# Fitting a minibinder to a TlpA family disulfide reductase

A tryptophan sits just ahead of the paired cysteines in this target, a TlpA family protein disulfide reductase from Taibaiella. Its broad ring lies at the site covered by an 80-residue helical minibinder. All structures and binding effects described here come from computation, and none has been tested experimentally.

The target sequence: MKKLCFLVFVFSLLAAGSSRAQNIASYAADDLNKRTSGKDTIYIVNFWATWCIPCVKELPAFNKVQEAYKDRPVKVILVSFDFKEQYPDKLSAWVRKKQLKPEVAWFNETNPTLYIPKLAPEWEGGLPATILINNTTGERLVKAKEITFEELKTWIDKQL

The starting binder: DDDDEEDEKNKRRQKKIFEEIFRELEEIKKIAENGDKKRAEKLLEEVIEKFKKKLKELRTINLSYMREFYDAVEEIEELL

The two are predicted to dock like this:
């Protein structure tokens, strides 16, 4: 019925005629951890949602990282914590409209007691948050607040 | 450090905002349970618009608070 009124109105533009996932994978914590386990790649994992105004404000920084490091072993993954009712169609349309360049995934777990320890035990569940991972050196940084392109560039350049 | 102070201020502000909204939603739920559905629906719309404005003040937004908010709104909408 019409139960999704306020969050849909705030965040949504209706996708015209599409009812299918466009290319946004659904990840549990274990899937994300496996996806980011490579040793030859620097991972930039951003936790966001379409309803999170400060998250949306920082998204251009991740597009810039994607462009600036497109020929380097740097992988940006934008992991959406949007509610299930927005996945996949509304999320896919939003991602396309905003022209997000990095890989986008949807996080499919809802119990933070179970998933936070697997993702980042020091994370308190606030958005935005970014996890910076270099598996070769073992360096890992959790930035549980807004992050700028310059901060991302500084950290990435130290790893390369 | 300044970032730590700002983070703590945001946590306190966020807690106050969400505690207020949860109290308002509980009152609206009682109105809906008592059968005054038109009044409950109007109050819900007003509370949500006020809440959207307050959310703009936050530097970070806690997932558990937002999940609880979303679930509370859905519960009220099911009564309407």
């Amino acid at each position: 019925m019409k139960k999704l009124c306020f969050l849909v109105f705030v965040f949504s533009l209706l996708a015209a005629g599409s009812s299918r996932a466009q290319n946004i994978a659904s990840y549990a914590a274990d899937d994300l951890n496996k996806r980011t386990s490579g040793k030859d790649t620097i991972y930039i994992v951003n936790f966001w949602a379409t309803w999170c105004i400060p998250c949306v404000k920082e998204l251009p920084a991740f597009n810039k990282v994607q462009e600036a490091y497109k020929d380097r072993p740097v992988k940006v993954i934008l992991v959406s914590f949007d509610f299930k009712e927005q996945y996949p169609d509304k999320l896919s349309a939003w991602v396309r409209k905003k022209q997000l360049k990095p890989e986008v995934a949807w996080f499919n777990e809802t119990n933070p007691t179970l998933y936070i320890p697997k993702l980042a035990p020091e994370w308190e569940g606030g958005l935005p948050a970014t996890i910076l991972i270099n598996n070769t050196t073992g360096e890992r940084l959790v930035k549980a607040k807004e992050i700028t392109f310059e901060e991302l560039k500084t950290w990435i350049d130290k790893q390369l | 450090d300044d970032d730590d102070e700002e983070d703590e201020k945001n946590k306190r502000r966020q807690k106050k905002i969400f505690e207020e909204i949860f109290r308002e939603l509980e009152e609206i739920k009682k109105i809906a349970e008592n059968g005054d559905k038109k009044r409950a629906e109007k109050l819900l719309e007003e509370v949500i618009e006020k809440f959207k404005k307050k959310l703009k003040e936050l530097r970070t937004i806690n997932l558990s608070y937002m999940r609880e908010f979303y679930d509370a709104v859905e519960e009220i909408e099911e009564l309407l």

That tryptophan is the target's W51, and the binder meets it with I61, L63 and M66, where a loop runs into its third helix. Each mutant is made from and compared with the template, meaning the best design so far.

## The target's N-terminus and the binder's loop

The I48M/E77N mutant's predicted affinity for the target is maintained. In the template, the binder's I48 rests against target F6, and its E77 against target K3. Neither replacement finds a steady partner, which suggests these contacts are dispensable. The template stays.

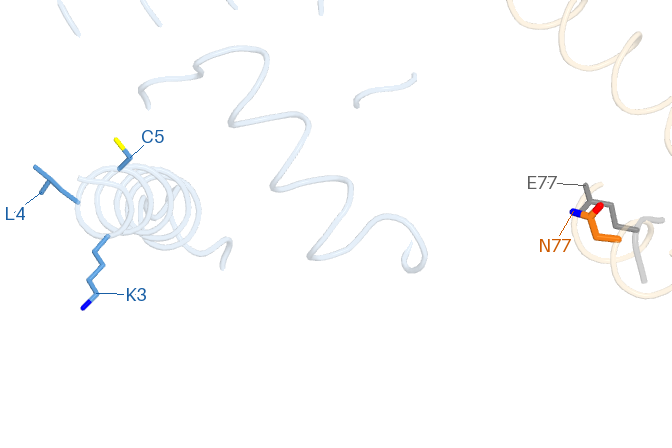
E77N near target K3, L4 and C5, with the old side chain in gray, the new one in orange and target residues in blue. Each close-up shows one of several predicted models, with close polar atoms joined by dashes; the text follows the consensus of the predictions, so the two can differ.

Mutant K52V/R59Y shows a predicted loss in affinity. On the binder's second helix, valine gives up the lysine's contact with target V10, perhaps for lack of reach. In the loop, tyrosine only grazes target P54, L127 and P128, as arginine did. Binder T60 picks up target K145, but the mutant is dropped.

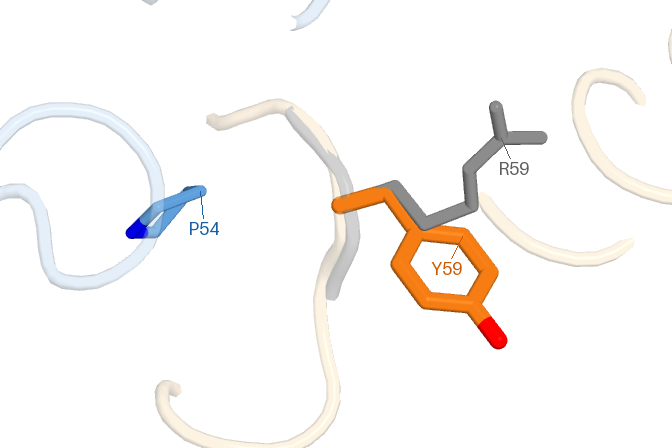
R59Y beside target P54.

In the L58V/R59L/E77D mutant, modeled recognition of the target is poorer. Both loop positions remain at the fringe of the site near target P54, and aspartate still lies against target K3. Elsewhere, binder D7 loses its salt bridge to target K145, which may contribute; the altered side chains themselves explain little.

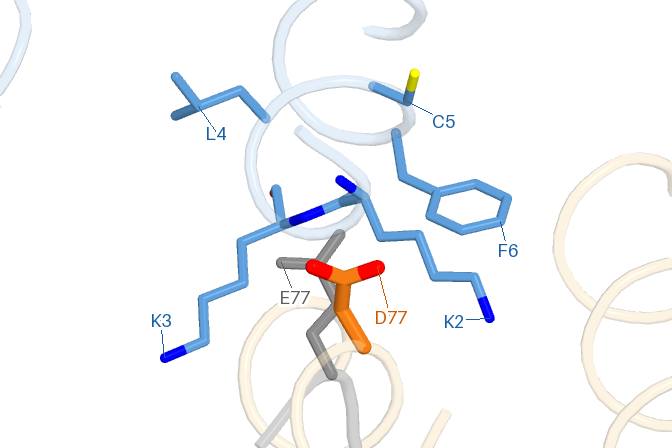
E77D alongside target K2 through F6.

The R59K/R67Q mutant's predicted affinity increases. Lysine keeps the loop's positive charge and its faint contacts. On the third helix, arginine lay against target F83, whereas the shorter, neutral glutamine settles on target T110, possibly a better match for that small polar residue. Binder T60 loses its packing on target L127. The credit cannot be divided, and both changes enter the template.

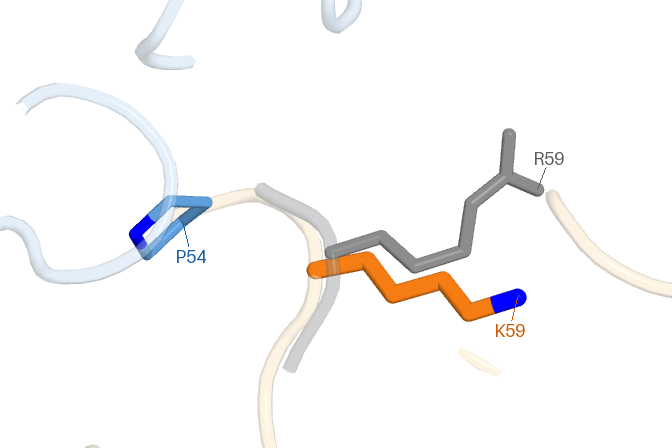
R59K beside target P54.

## The third helix and the surface around target W51

Mutant K11V/Y70W brings a large predicted loss in affinity. Valine removes the salt bridge from the binder's first helix to target E124. Tryptophan still covers target F83 and E85, but lacks the tyrosine's hydrogen bond to E85. Either missing polar link could matter, and a new contact between binder L63 and target G125 does not compensate.

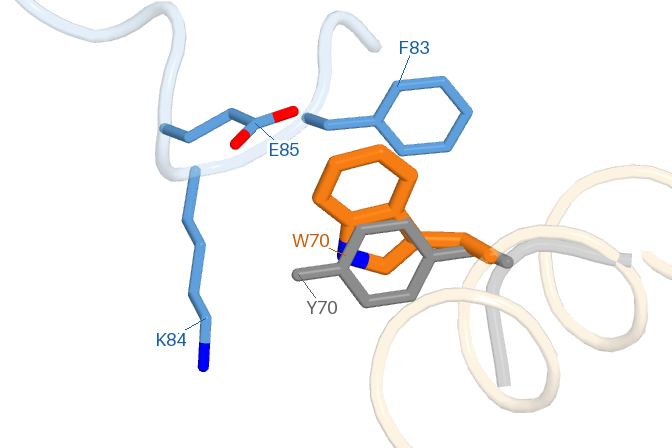
Y70W with target F83, K84 and E85.

In the D7N/K59L/L63Y mutant, predicted recognition is far poorer. The model cannot place this binder with confidence, so its new contacts are unknown. In the template, binder D7 pairs with target K145, K59 is peripheral, and L63 fills a pocket lined by target W51, F81, Y115, W123 and L127. Tyrosine may be too bulky and polar for that pocket, though it is only one of three changes.

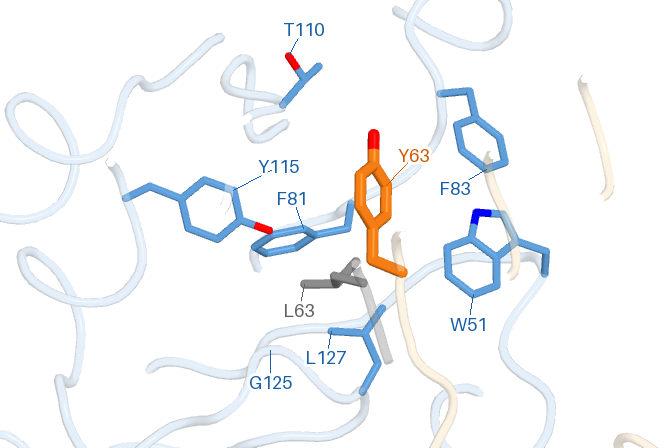
L63Y among target W51, F81, F83, Y115 and L127.

The N62S/S64F/E74V mutant's computed affinity increases. Where binder S64 hardly reached target P112, phenylalanine spreads across P112, T113 and I116, a largely nonpolar patch suited to a ring. Valine at 74 removes a negative charge near target E85. Both plausibly help, outweighing the hydrogen bond to the target's E124 backbone that disappears with N62S. All three changes join the template.

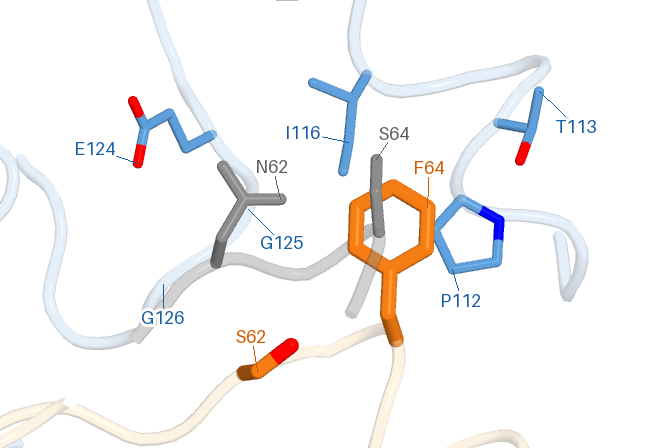
S64F and N62S with target P112, T113, I116 and E124 through G126.

Mutant L63E/F69W/Y70P suffers a large predicted loss in affinity. The binder adopts a different pose, with glutamate out of the pocket and just brushing target A93. Tryptophan at 69 meets target W51 and I53 instead of L7 and F11, while proline at 70 lands on target V56. A charge facing a hydrophobic pocket and a proline within a helix are both likely disruptions.

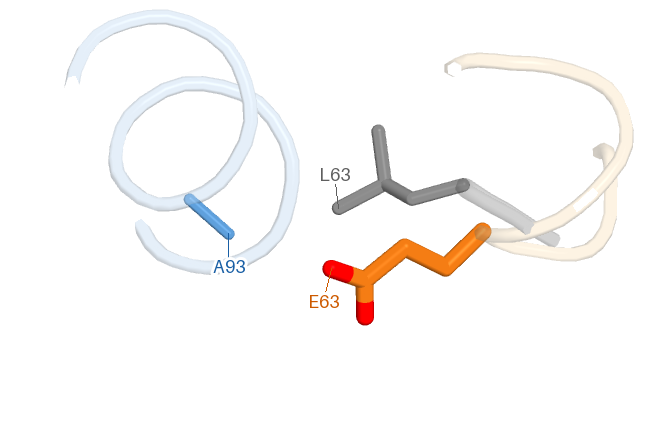
L63E near target A93, with the old binder laid onto the new pose.

In the E41V/F64H/E77A mutant, predicted recognition is intact. Histidine covers the same target residues as phenylalanine, P112, T113 and I116, suggesting that another flat ring can serve. Binder positions 41 and 77 both let go of target F6, including E77's hydrogen bond to its backbone, at no evident net cost. The template is unchanged.

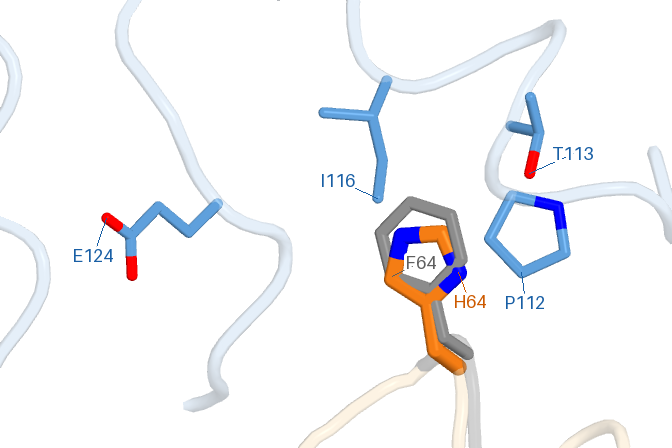
F64H with target P112, T113, I116 and E124.

The F64K/Y70K mutant's modeled affinity decreases. Lysine at 64 reaches target P112 and I116 but misses T113. Lysine at 70 keeps target F83 and forms a salt bridge with E85, yet loses L7. Flexible, charged chains seem to be poor substitutes for these two rings, even with a new charge pair.

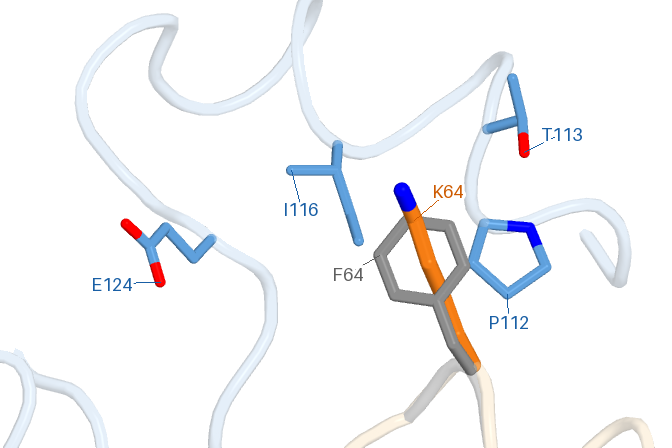
F64K with target P112, T113, I116 and E124.

## The flanking helices and loop

Mutant K52Q/T60V shows no appreciable change in predicted affinity. Glutamine preserves the lysine's packing and hydrogen bond at target V10, adding F11. In the loop, valine presses on target G126 and K145, where threonine made only glancing contacts. The extra packing brings no clear benefit, so neither change is kept.

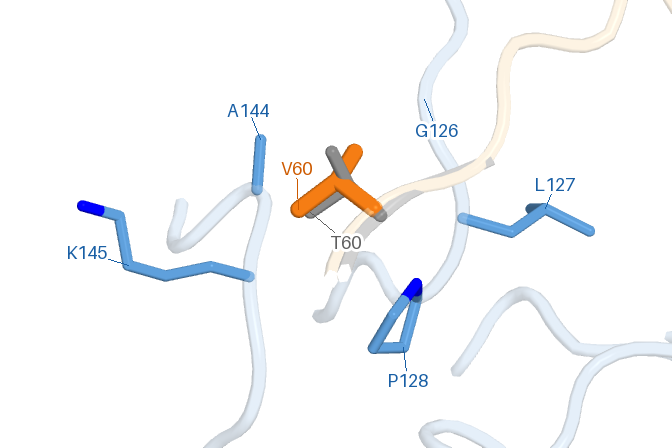
T60V with target G126, L127, P128, A144 and K145.

In the E41F/Y70L/L80R mutant, computed recognition is poorer. Binder positions 41 and 80 both lose hold of target F6. Leucine at 70 retains target F83 but neither L7 nor E85, as might be expected of a shorter side chain with no hydroxyl.

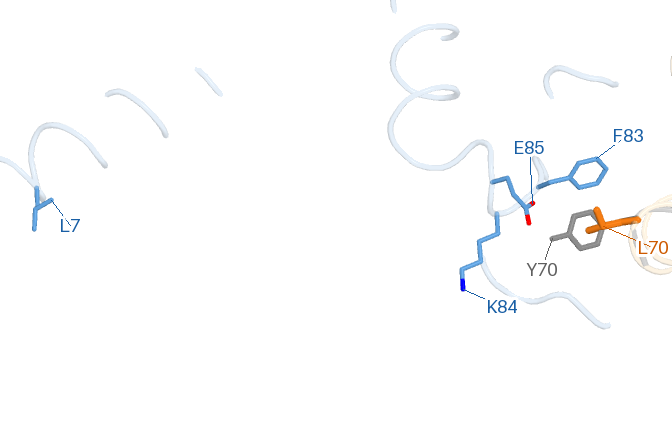
Y70L with target L7, F83, K84 and E85.

The Y70I/E77L mutant's predicted affinity decreases. Isoleucine likewise holds only target F83, and leucine at 77 gives up target C5 and F6. Since earlier mutants shed the contacts of binder position 77 without a net penalty, the missing tyrosine is the likelier cause.

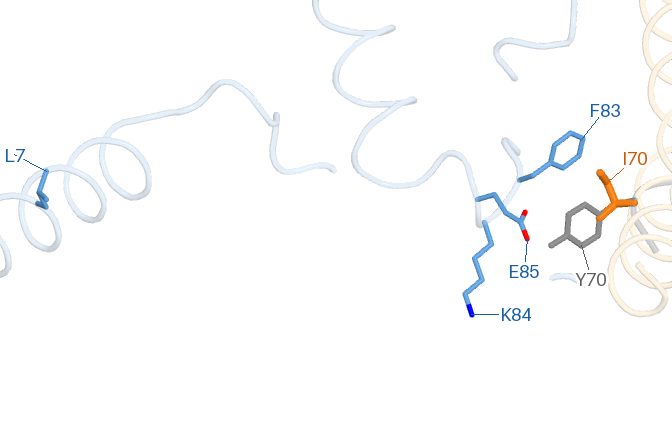
Y70I with target L7, F83, K84 and E85.

Mutant K52Q/L58H gives a predicted loss in affinity. This time glutamine has no steady contact with target V10, while histidine skims target P54 much as leucine did. K52Q was tolerated alongside T60V, so its effect may depend on its companion, or L58H may unsettle the loop. The contacts cannot distinguish these explanations.

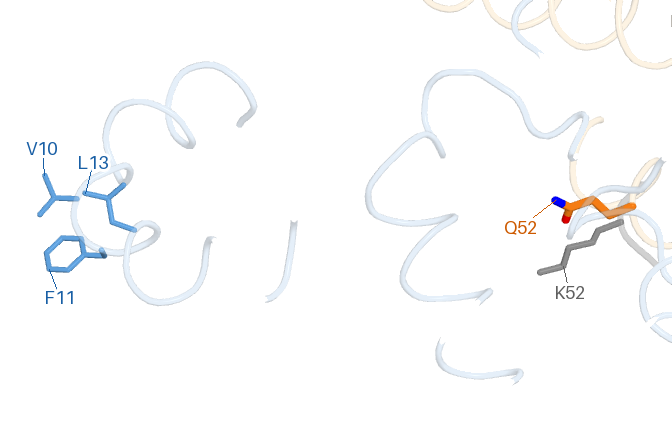
K52Q near target V10, F11 and L13.

## The pocket and the target's F83 patch

In the L44F/K52R/L63H mutant, predicted recognition is far poorer. Histidine keeps target W51, F81 and the backbone hydrogen bond to G125, and adds a hydrogen bond to Y115, but loses W123 and L127. Nearby, binder F64 slips off target T113, and Q67 off T110 and P112, suggesting that a polar ring seats the helix badly. The second-helix changes also forfeit target F6 and V10, and small gains by binder T60 and I61 do not make up the difference.

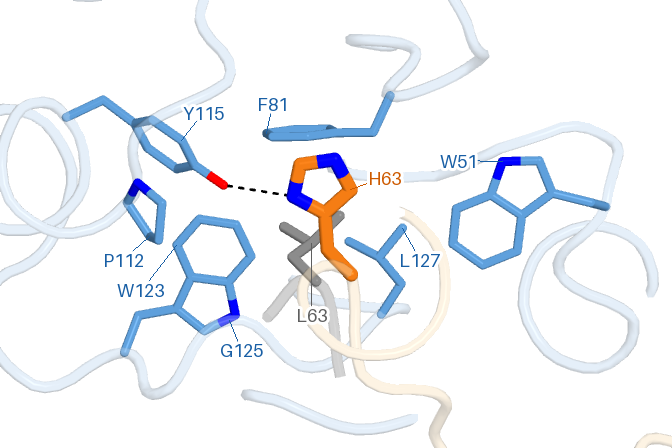
L63H among target W51, F81, Y115, W123 and L127.

The K52R/L63I/E77P mutant's modeled affinity decreases. Isoleucine keeps the backbone bond to target G125 but trades W51 and F81 for P112 and I116, hinting that shape matters here as well as hydrophobicity. Arginine at 52 shifts from target V10 to F9. Proline at 77 loses the hydrogen bond to target F6 and may also strain the binder's helix.

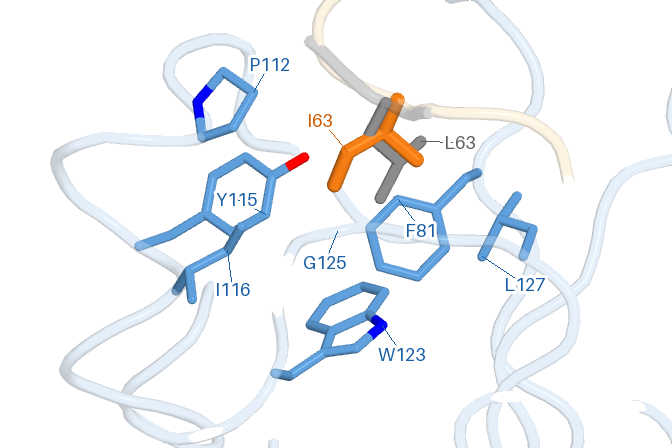
L63I among target F81, P112, Y115, I116, W123 and L127.

Mutant E41Q/Y70F shows a predicted loss in affinity. Phenylalanine still lies on target F83 and E85, but without a hydroxyl it cannot hydrogen-bond to E85, and it also loses L7. Glutamine at 41 leaves target F6, and binder D7 loses its salt bridge to target K145. An earlier mutant tolerated losing the contact at 41, which points toward the tyrosine without proving the case.

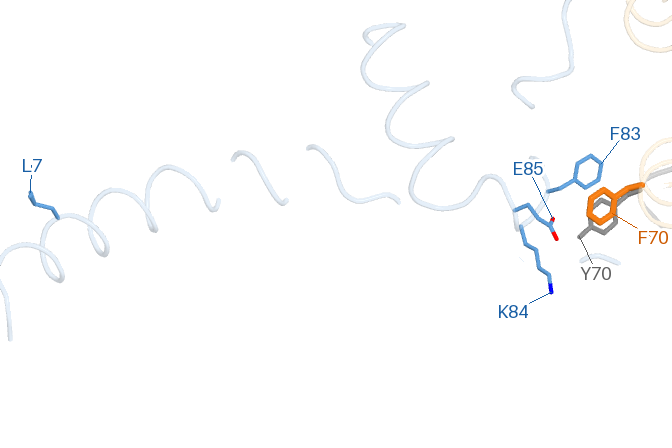
Y70F with target L7, F83, K84 and E85.

## The whole interface

The best design overall carries R59K, N62S, S64F, R67Q and E74V. It is predicted to bind far better than the starting binder, and its interface is modeled with confidence.

Its sequence: DDDDEEDEKNKRRQKKIFEEIFRELEEIKKIAENGDKKRAEKLLEEVIEKFKKKLKELKTISLFYMQEFYDAVVEIEELL

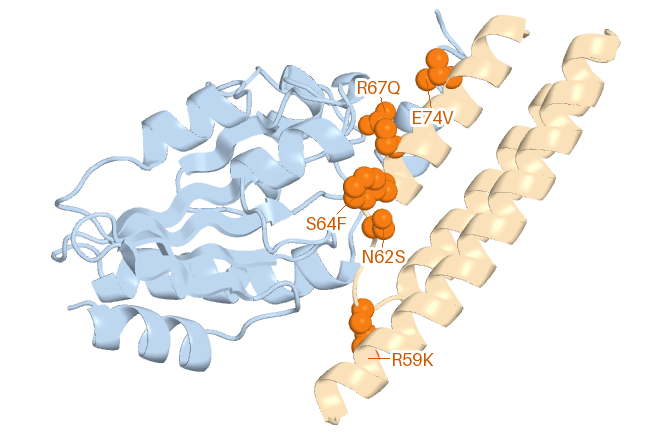
The final complex, with the target in pale blue, the binder in pale orange and side chains that differ from the start as orange spheres.

The predictions favor leucine at binder position 63, filling the target's pocket of W51, F81, Y115, W123 and L127, with binder I61 and M66 also covering W51. Backbone hydrogen bonds from binder 61 and 63 to target L127 and G125 secure this segment. They also favor tyrosine at binder 70, which spans target L7 and F83 while hydrogen-bonding to E85. Every mutant replacing L63 or Y70 is predicted to bind less well, although each carries other changes too.

Around that core, the models prefer a ring at binder 64, phenylalanine or histidine, over target P112, T113 and I116. Glutamine at 67 and an uncharged residue at 74 belong to the favored combinations. The salt bridges from binder D3 and D7 to target K145, and from K11 to target E124, look worth keeping, as does K52's hold on target V10. Binder positions 41, 48 and 77 appear more forgiving. The predictions argue against charge, rings or branching near the backbone at 63, against giving up the tyrosine's combination of ring and hydroxyl at 70, and against proline in the third helix.